# Shaping a nanobody against a Trm112 family protein

A glutamate sits in a loop of the Trm112 family protein from Nitrosopumilus sp., just ahead of a greasy run of isoleucine, proline and leucine. This stretch is where our starting binder, a 124-residue nanobody, is modelled to sit. None of these binders has been made or assayed, so every structure and outcome here is a computed prediction.

Target sequence: MKKKMMEILVCPIDKHFPLEIFESNSKKDLVIEGALYCSECSRFYPILEEIPILLPDELRDKKQDLAFLENNKKILPEKIVNNALPWHL

Starting nanobody: QVQLQESGGGLEQAGDSLRLSCAASGLTDSFKSLGWFRQAPGKEREFVAYILGSKGSTYYTNSVKGRFTISRDNAKNTVYLQMNSLKPEDTAVYYCARNKYGLAFLEDDAFAYWGQGTQVTVSS

A model of the two together, with the target as the first chain:
Amino acid sequence: MKKKMMEILVCPIDKHFPLEIFESNSKKDLVIEGALYCSECSRFYPILEEIPILLPDELRDKKQDLAFLENNKKILPEKIVNNALPWHL
Amino acid sequence: QVQLQESGGGLEQAGDSLRLSCAASGLTDSFKSLGWFRQAPGKEREFVAYILGSKGSTYYTNSVKGRFTISRDNAKNTVYLQMNSLKPEDTAVYYCARNKYGLAFLEDDAFAYWGQGTQVTVSS
């Protein structure tokens, strides 16, 4: 995901702008892996292989999301790893 | 310019299987993420399935989980939707789509690349 996309991305649940970004693996202005966070609803959205997963809860995959959190728990903030919606570690 | 072409639609009976194809051209780099949508007559277009990234992570709407499988053949730049255990409720025009930013974001004007659609009709 190019960082300039933060200028247009909104929370898919409540349309909140701007989202917060946390980078786990990035290259200049390109985020390869990381998370987006909505401060209004406390939801996180993975960035996987440069693609932000901005999907509503019913379309999210719990097993994939928990695996993502487990793999990134040392880098991502506790508010995402341990407290975010739709699920956390 | 990205172009998407669906094929494989047809008339099936309930319980049958059908495989849709979406051939993509004009992909230059990270356009490895494609989704399937469907629209029944008089209804809003709804998300069906999405495949993303080189790892091939998949996402499905609840009404098709366990029956439909999305897959990809990168050598052919083609995405497939295998539809098993078809129901009359699956009757729709099926569209292959991609948003202009390569995002998995379903509810916005961000989707800029759509195929022309292929009709799937399932009779009881």
């Amino acid at each position: 995901m190019k960082k300039k996309m933060m200028e247009i991305l909104v929370c898919p649940i409540d349309k909140h702008f701007p989202l917060e970004i946390f980078e786990s693996n990035s290259k200049k202005d390109l985020v390869i892996e990381g998370a987006l966070y909505c401060s209004e609803c406390s939801r996180f959205y993975p960035i996987l292989e440069e693609i932000p997963i901005l999907l509503p809860d019913e379309l999210r995959d719990k097993k994939q999301d928990l695996a993502f959190l487990e793999n990134n728990k040392k880098i991502l903030p506790e508010k995402i790893v341990n407290n975010a919606l739709p699920w956390h570690l | 310019q990205v172009q998407l072409q669906e094929s494989g639609g047809g008339l099936e009976q309930a319980g049958d299987s059908l495989r849709l194809s979406c051939a993509a051209s004009g992909l230059t780099d990270s356009f490895k993420s494609l989704g399937w949508f469907r629209q029944a007559p008089g209804k809003e277009r709804e998300f069906v399935a999405y495949i993303l990234g080189s790892k091939g992570s998949t996402y499905y709407t609840n009404s098709v989980k366990g029956r439909f499988t999305i897959s990809r053949d990168n050598a052919k730049n083609t995405v497939y939707l295998q539809m098993n255990s078809l129901k009359p409720e699956d009757t729709a025009v099926y569209y292959c789509a991609r948003n202009k930013y390569g995002l998995a974001f379903l509810e916005d004007d961000a989707f800029a690349y759509w195929g022309q659609g292929t009709q799937v009709t399932v009779s009881s």

Numbering runs sequentially along each chain rather than following an antibody scheme. The glutamate is the target's Glu49, which the binder's CDR2 loop meets through Ser54 and Lys55. CDR3 lies along the target's Pro52 to Leu55 and reaches its helical Met5. Every substitution is in the binder, and each variant is built on and compared with the best design so far.

## S57Y and Y101W

The binder's Ser57, in CDR2, only grazes target Gln64, while its Tyr101, in CDR3, rests on target Met5 and Ile8. What happens with a larger, aromatic side chain at each?

The result is a large predicted gain, and both substitutions are carried forward. Trp101 keeps the same partners, and Tyr57 now packs against target Leu48 and Glu49. That newly covered surface is a plausible cause, though the two changes are not tested separately.

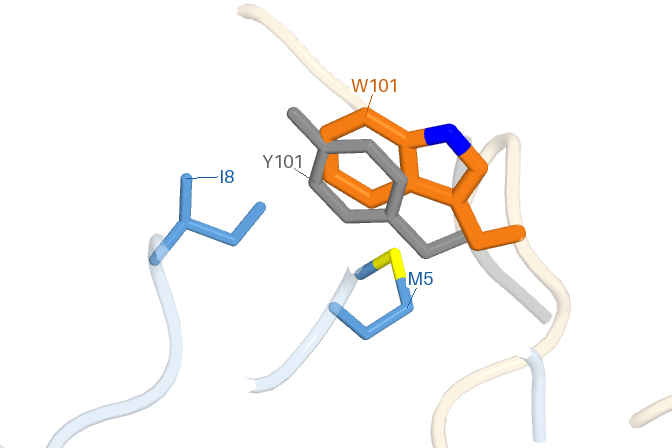
Y101W beside target Met5 and Ile8, with the old side chain gray, the new one orange and the target's residues blue. Dashes in these pictures mark polar contacts in a single prediction; some don't hold up in repeat predictions, and the text doesn't count them.

## Y57D and E107K

Binder Tyr57 lies on target Leu48 and Glu49, and Glu107 in CDR3 forms a salt bridge with target Lys15. How does the complex respond to an acid at 57 and a base at 107?

This variant is far less likely to bind, by the model, which cannot place it with confidence. There are no new contacts to read, but in the earlier pose each new charge would face a like charge, so repulsion is a reasonable suspect.

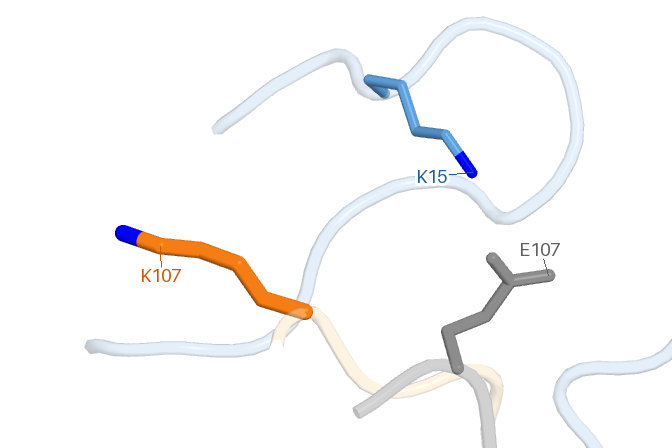
E107K near target Lys15, with the variant laid onto the earlier design's pose.

## Y57R, W101Y and D109E

Here arginine replaces the binder ring lying on target Leu48 and Glu49, and the tryptophan on target Met5 and Ile8 reverts to tyrosine. Binder Asp109, which has no steady partner, lengthens to glutamate. What follows?

The combination is expected to reduce affinity. Arg57 touches target Leu48 but does not pair with Glu49, Tyr101 keeps the tryptophan's partners, and Glu109 finds none. Binder Lys32 also loses its salt bridge to target Glu50 and its packing on Ile51. The thinner interface may explain the loss, but no single substitution can be blamed.

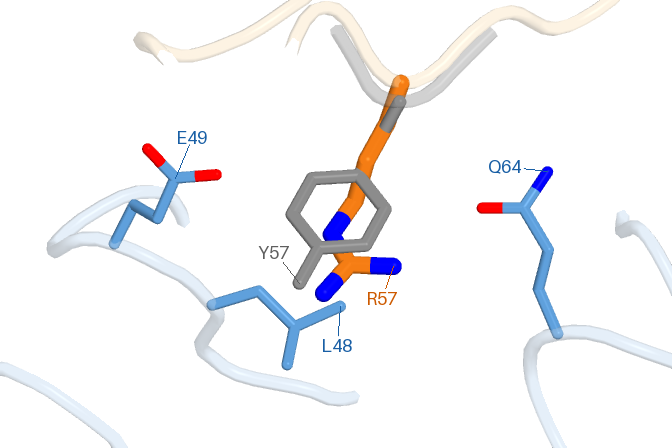
Y57R with target Leu48, Glu49 and Gln64.

## S33D, L52M and G102L

Binder Ser33, in CDR1, and Gly102, in CDR3, just brush target Ile51. Binder Leu52, in CDR2, packs on target Ile51 and Ile53. What do an acid and two longer hydrophobic side chains do here?

Predicted binding is about unchanged, and the variant is set aside. Asp33 stays marginal, Met52 trades target Ile53 for Leu48, and Leu102 reaches target Ile53 and Leu55. Elsewhere, binder Tyr57 gains target Gln64, but Lys32 lets go of target Glu50 and Ile51, and Trp101 of Ile8. Gains and losses seem to cancel.

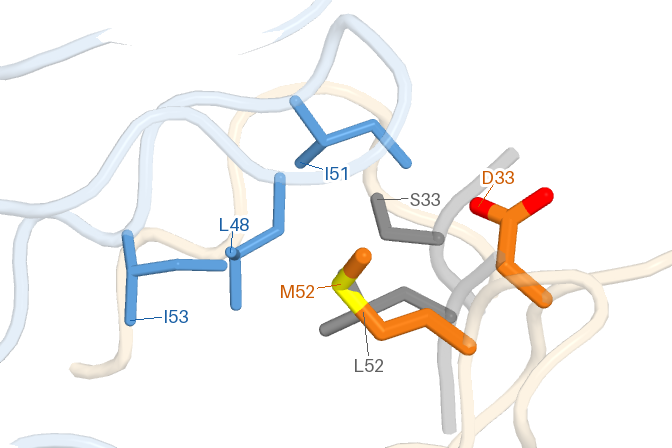
L52M and S33D with target Leu48, Ile51 and Ile53.

## G53I, S54N and Y59R

In CDR2, binder Gly53 skims target Glu49 and Ile51, Ser54 hydrogen-bonds to Glu49 through both backbone and side chain, and Tyr59 covers target Ile53, Leu55 and Asp61. What comes of changing all three?

The predicted loss is large, and no reliable pose emerges. Added bulk may crowd the turn beside target Glu49, and arginine may suit the largely hydrophobic patch poorly, but these possibilities cannot be told apart.

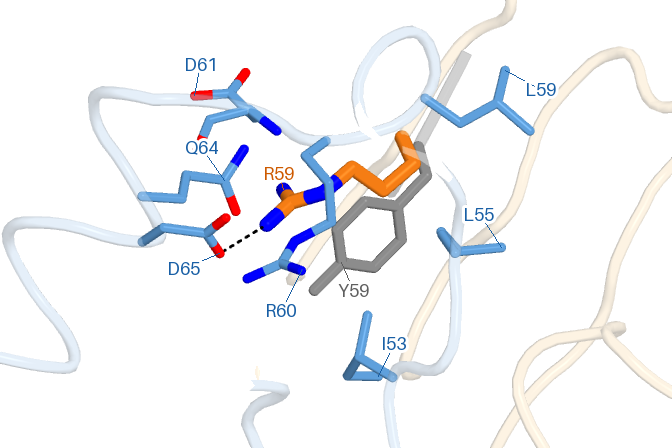
Y59R among target Ile53, Leu55, Leu59, Arg60, Asp61, Gln64 and Asp65.

## K55Y

Binder Lys55 leans on target Glu49 and hydrogen-bonds to it through the backbone. How does tyrosine compare?

It is inferior by the computed score. Yet Tyr55 keeps both interactions, adds packing on target Leu48 and hydrogen-bonds to target Glu33. The contacts do not explain this result, a reminder that touching more of the target need not improve a design.

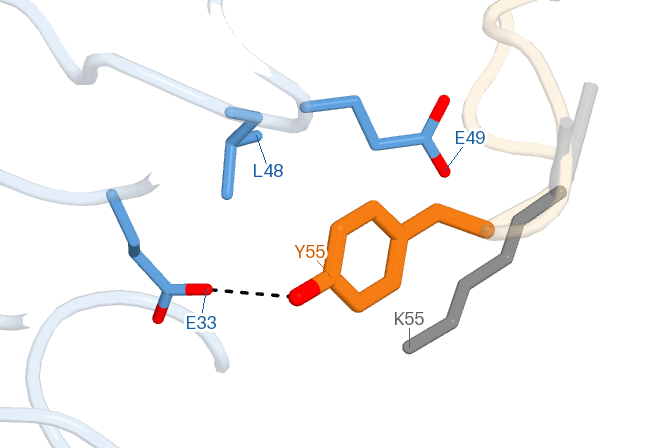
K55Y with target Glu33, Leu48 and Glu49.

## Y59N and L103M

Binder Tyr59 spans target Ile53, Leu55 and Asp61, while Leu103 in CDR3 sits on target Met5 and Pro52. What if the first becomes small and polar, and the second more flexible?

By the model, this variant is less likely to bind. Asn59 gives up the ring's packing for a hydrogen bond to the backbone of target Leu59, and Met103 adds target Leu9. Binder Tyr50 and Tyr57 gain hydrogen bonds to the target backbone, but Tyr57 slips from target Glu49 toward Ile53, and the salt bridge from binder Glu107 to target Lys15 disappears. The new bonds probably do not repay these losses.

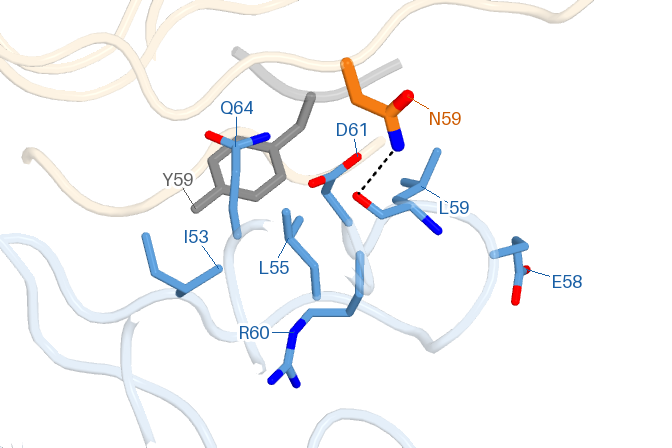
Y59N with target Ile53, Leu55, Glu58, Leu59, Arg60, Asp61 and Gln64.

## Y59I

Now the binder's ring over target Ile53, Leu55 and Asp61 is the only thing changed. How does a branched hydrophobic side chain fare in its place?

Isoleucine brings a predicted loss. It packs on target Leu55 and Leu59 but misses Ile53 and Asp61. Binder Tyr57 again leaves target Glu49, this time for Ile53, Gln64 and Asp65. This suggests that tyrosine's shape and reach matter, both for covering the patch and for keeping the neighboring ring in place.

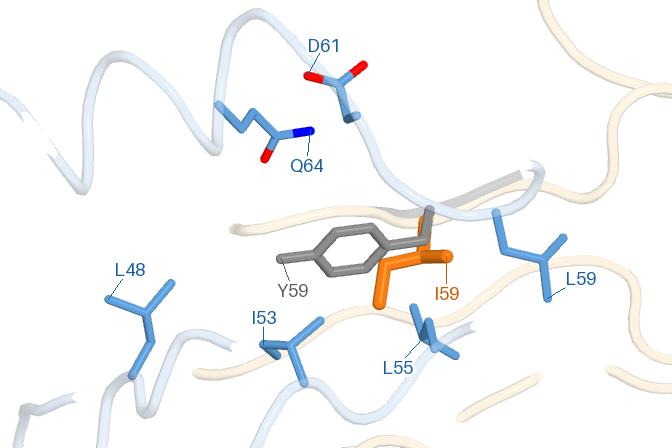
Y59I with target Leu48, Ile53, Leu55, Leu59, Asp61 and Gln64.

## L52P, S54I and Y59W

Binder Leu52 packs on target Ile51 and Ile53, Ser54 bonds to target Glu49, and Tyr59 covers its usual patch. How does CDR2 behave with proline, isoleucine and tryptophan at these positions?

Affinity is expected to fall sharply, and the model settles on no trustworthy complex. Proline restricts the backbone, isoleucine lacks serine's hydroxyl, and tryptophan needs extra room. Any of these could be responsible.

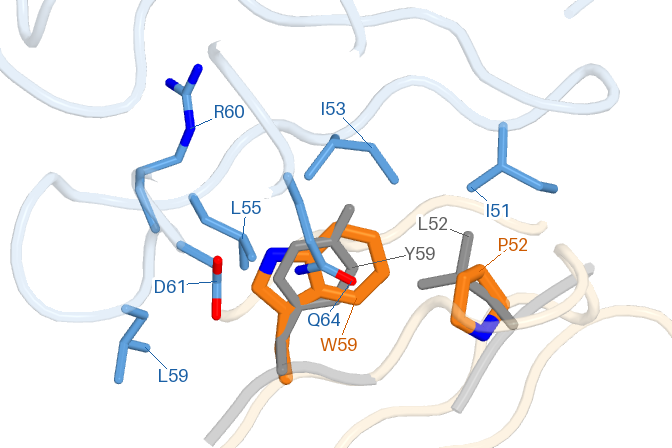
Y59W and L52P with target Ile51, Ile53, Leu55, Leu59, Arg60, Asp61 and Gln64.

## K55G

Binder Lys55 still offers target Glu49 a backbone hydrogen bond and a side chain to pack against. What happens when that side chain is removed?

The variant is far more likely to bind, by the model, and becomes the best design so far. Gly55 has no steady contact itself, but binder Gly53 gains a backbone hydrogen bond to target Glu49, and binder Leu52 gains packing on target Leu48 and Glu49. Binder Lys32 comes off target Ile51. Glycine permits backbone angles that lysine and tyrosine disfavor, so it probably lets the turn close more snugly around the glutamate.

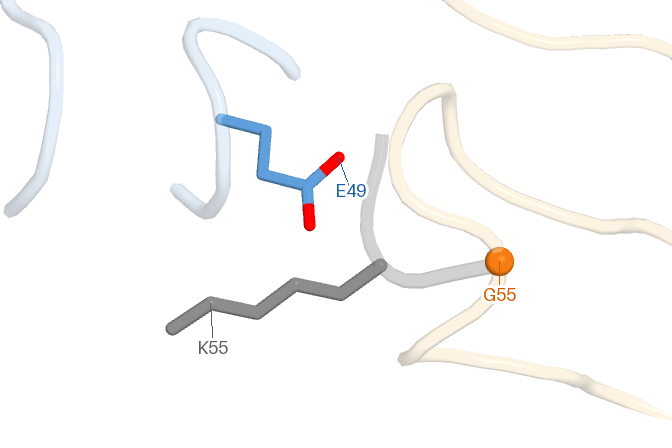
K55G beside target Glu49.

## S54R

Binder Ser54 holds target Glu49 with both its backbone and its hydroxyl. What does a positively charged arginine do next to this acid?

It causes a large predicted loss. Arg54 keeps only the backbone bond and forms no salt bridge, while binder Leu52 and Gly53 lose their new contacts with target Glu49. The turn appears to need a short hydrogen-bond donor more than an opposite charge.

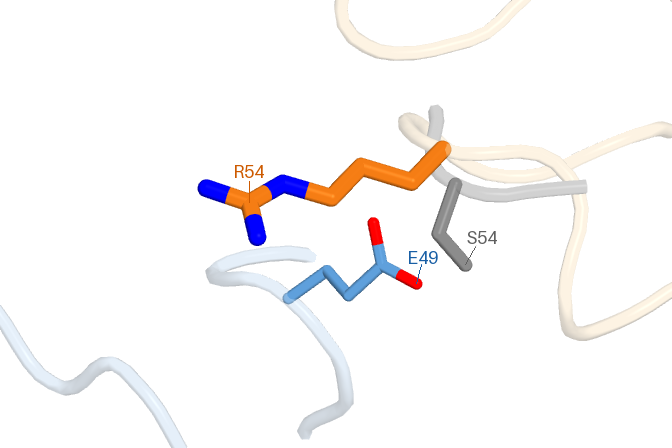
S54R beside target Glu49.

## N99R and F105M

In CDR3, binder Asn99 has no lasting contact with the target, and Phe105 now only skims target Leu54 and Leu55. What is the effect of arginine and methionine here?

The pair is expected to reduce affinity. Met105 packs on target Leu54, and Arg99 finds no partner. The contacts offer no clear reason for the loss, though arginine might disturb the loop's own shape.

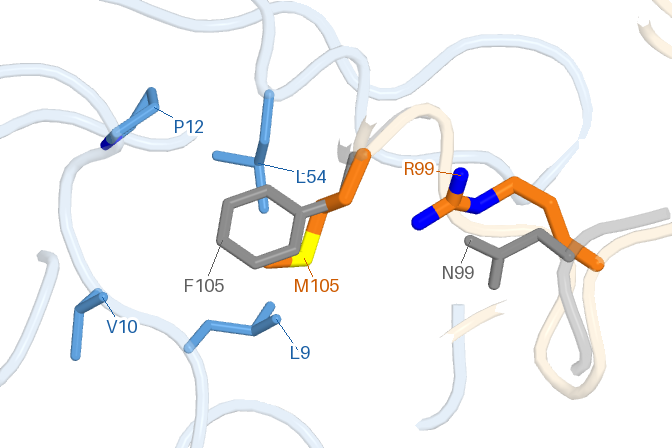
F105M and N99R with target Leu9, Val10, Pro12 and Leu54.

## A104L

In the best design so far, binder Ala104 only lightly touches the target from Ile51 to Leu54. What difference does leucine make?

Almost none, by the computed score, so it is not adopted here. Leu104 makes backbone-to-backbone hydrogen bonds with target Pro52 and Leu54, as alanine did in the starting design, and packs on target Ile53 and Leu55. There is evidently room for it, but the closer contact alone yields no clear advantage.

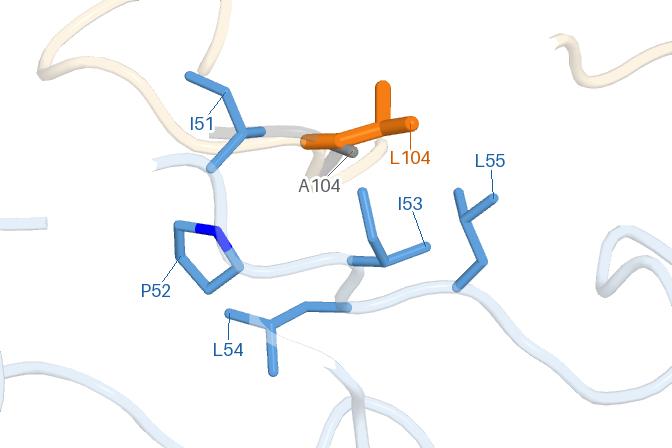
A104L along target Ile51, Pro52, Ile53, Leu54 and Leu55.

## S54R, N99R and G102P

Binder Ser54 bonds to target Glu49, Asn99 has no steady partner, and Gly102 grazes target Ile51 and Pro52. How do the two arginines fare alongside a proline in CDR3?

This variant is far inferior by the computed score. Arg99 reaches target Ile51, Pro102 meets target Met5, and binder Gly55 gains a backbone bond to target Glu49. However, Arg54 again lacks the side-chain bond, binder Tyr57 loses target Glu49, and Tyr59 loses target Asp61. Since S54R alone gives a large predicted loss, we learn little about the proline.

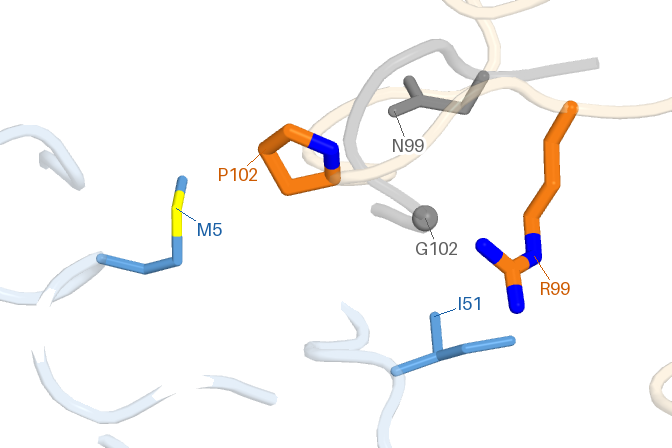
G102P and N99R with target Met5 and Ile51.

## S33Y, G53E and Y59F

Binder Ser33 brushes target Ile51, Gly53 bonds through its backbone to target Glu49, and Tyr59 lies on target Ile53, Leu55 and Asp61. What results from adding a ring, adding an acid and removing a hydroxyl?

Together they make binding less likely, by the model. Tyr33 packs on target Ile51 and Glu53 keeps the backbone bond, while Phe59 holds target Ile53 and Leu55 but not Asp61. The lost contact could be the cost, as could the negative charge placed near target Glu49.

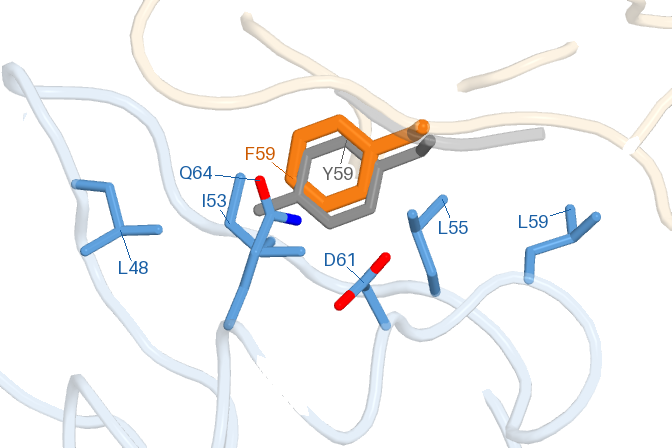
Y59F with target Leu48, Ile53, Leu55, Leu59, Asp61 and Gln64.

## G102P, A104L and F105M

Binder Gly102, Ala104 and Phe105 all sit loosely along the target between Ile51 and Leu55. Each of these substitutions has appeared before, so what do they do together?

They are expected to enhance affinity greatly, and all three are kept. Pro102 barely meets the target, Leu104 repeats its backbone bonds and its packing on target Ile53 and Leu55, and Met105 packs on target Pro12 and Leu54. Binder Lys65, in the framework, gains a hydrogen bond to the backbone of target Glu58. Proline may stiffen the loop so that both hydrophobic side chains seat well, but the credit belongs to the set.

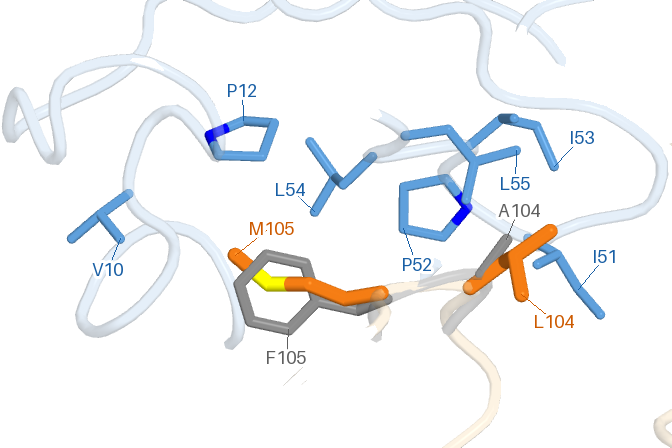
A104L and F105M with target Val10, Pro12, Ile51, Pro52, Ile53, Leu54 and Leu55.

## What the target wants

The best design overall carries K55G, S57Y, Y101W, G102P, A104L and F105M. It shows a large predicted gain over the start, with a confidently modelled interface.

Final nanobody: QVQLQESGGGLEQAGDSLRLSCAASGLTDSFKSLGWFRQAPGKEREFVAYILGSGGYTYYTNSVKGRFTISRDNAKNTVYLQMNSLKPEDTAVYYCARNKWPLLMLEDDAFAYWGQGTQVTVSS

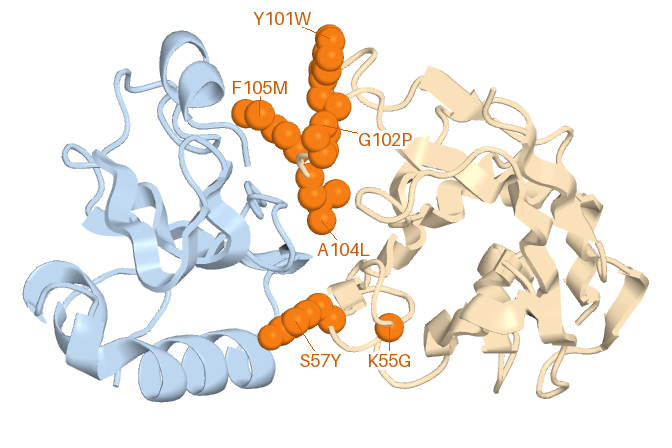
The whole final complex, with the target pale blue, the binder pale orange and side chains that differ from the start as orange spheres.

At target Glu49, the predictions favor a compact CDR2 turn, with binder Gly53 and Ser54 making hydrogen bonds and glycine at 55. They favor keeping binder Leu52 and Tyr57 against target Leu48 and Glu49, and Tyr59 across target Ile53, Leu55 and Asp61.

Along the target's greasy stretch, they favor hydrophobic CDR3 side chains following a proline at 102. Binder Leu103 meets target Met5 and Pro52, Leu104 adds backbone pairing to its packing, Met105 reaches target Pro12 and Leu54, and Leu106 covers target Leu55 and Leu59. Binder Phe31 on target Ile51 and Phe47 on target Leu59 add to the packing. Trp101 is retained but is not among the final contacts, so its role is uncertain.

The predictions argue against arginine at binder position 54, tyrosine at 55 and isoleucine at 59. More tentatively, because these come only in combinations, they discourage other replacements at 54 and 59, charged side chains at 53, 57 or 99, and reversing the charge at 107.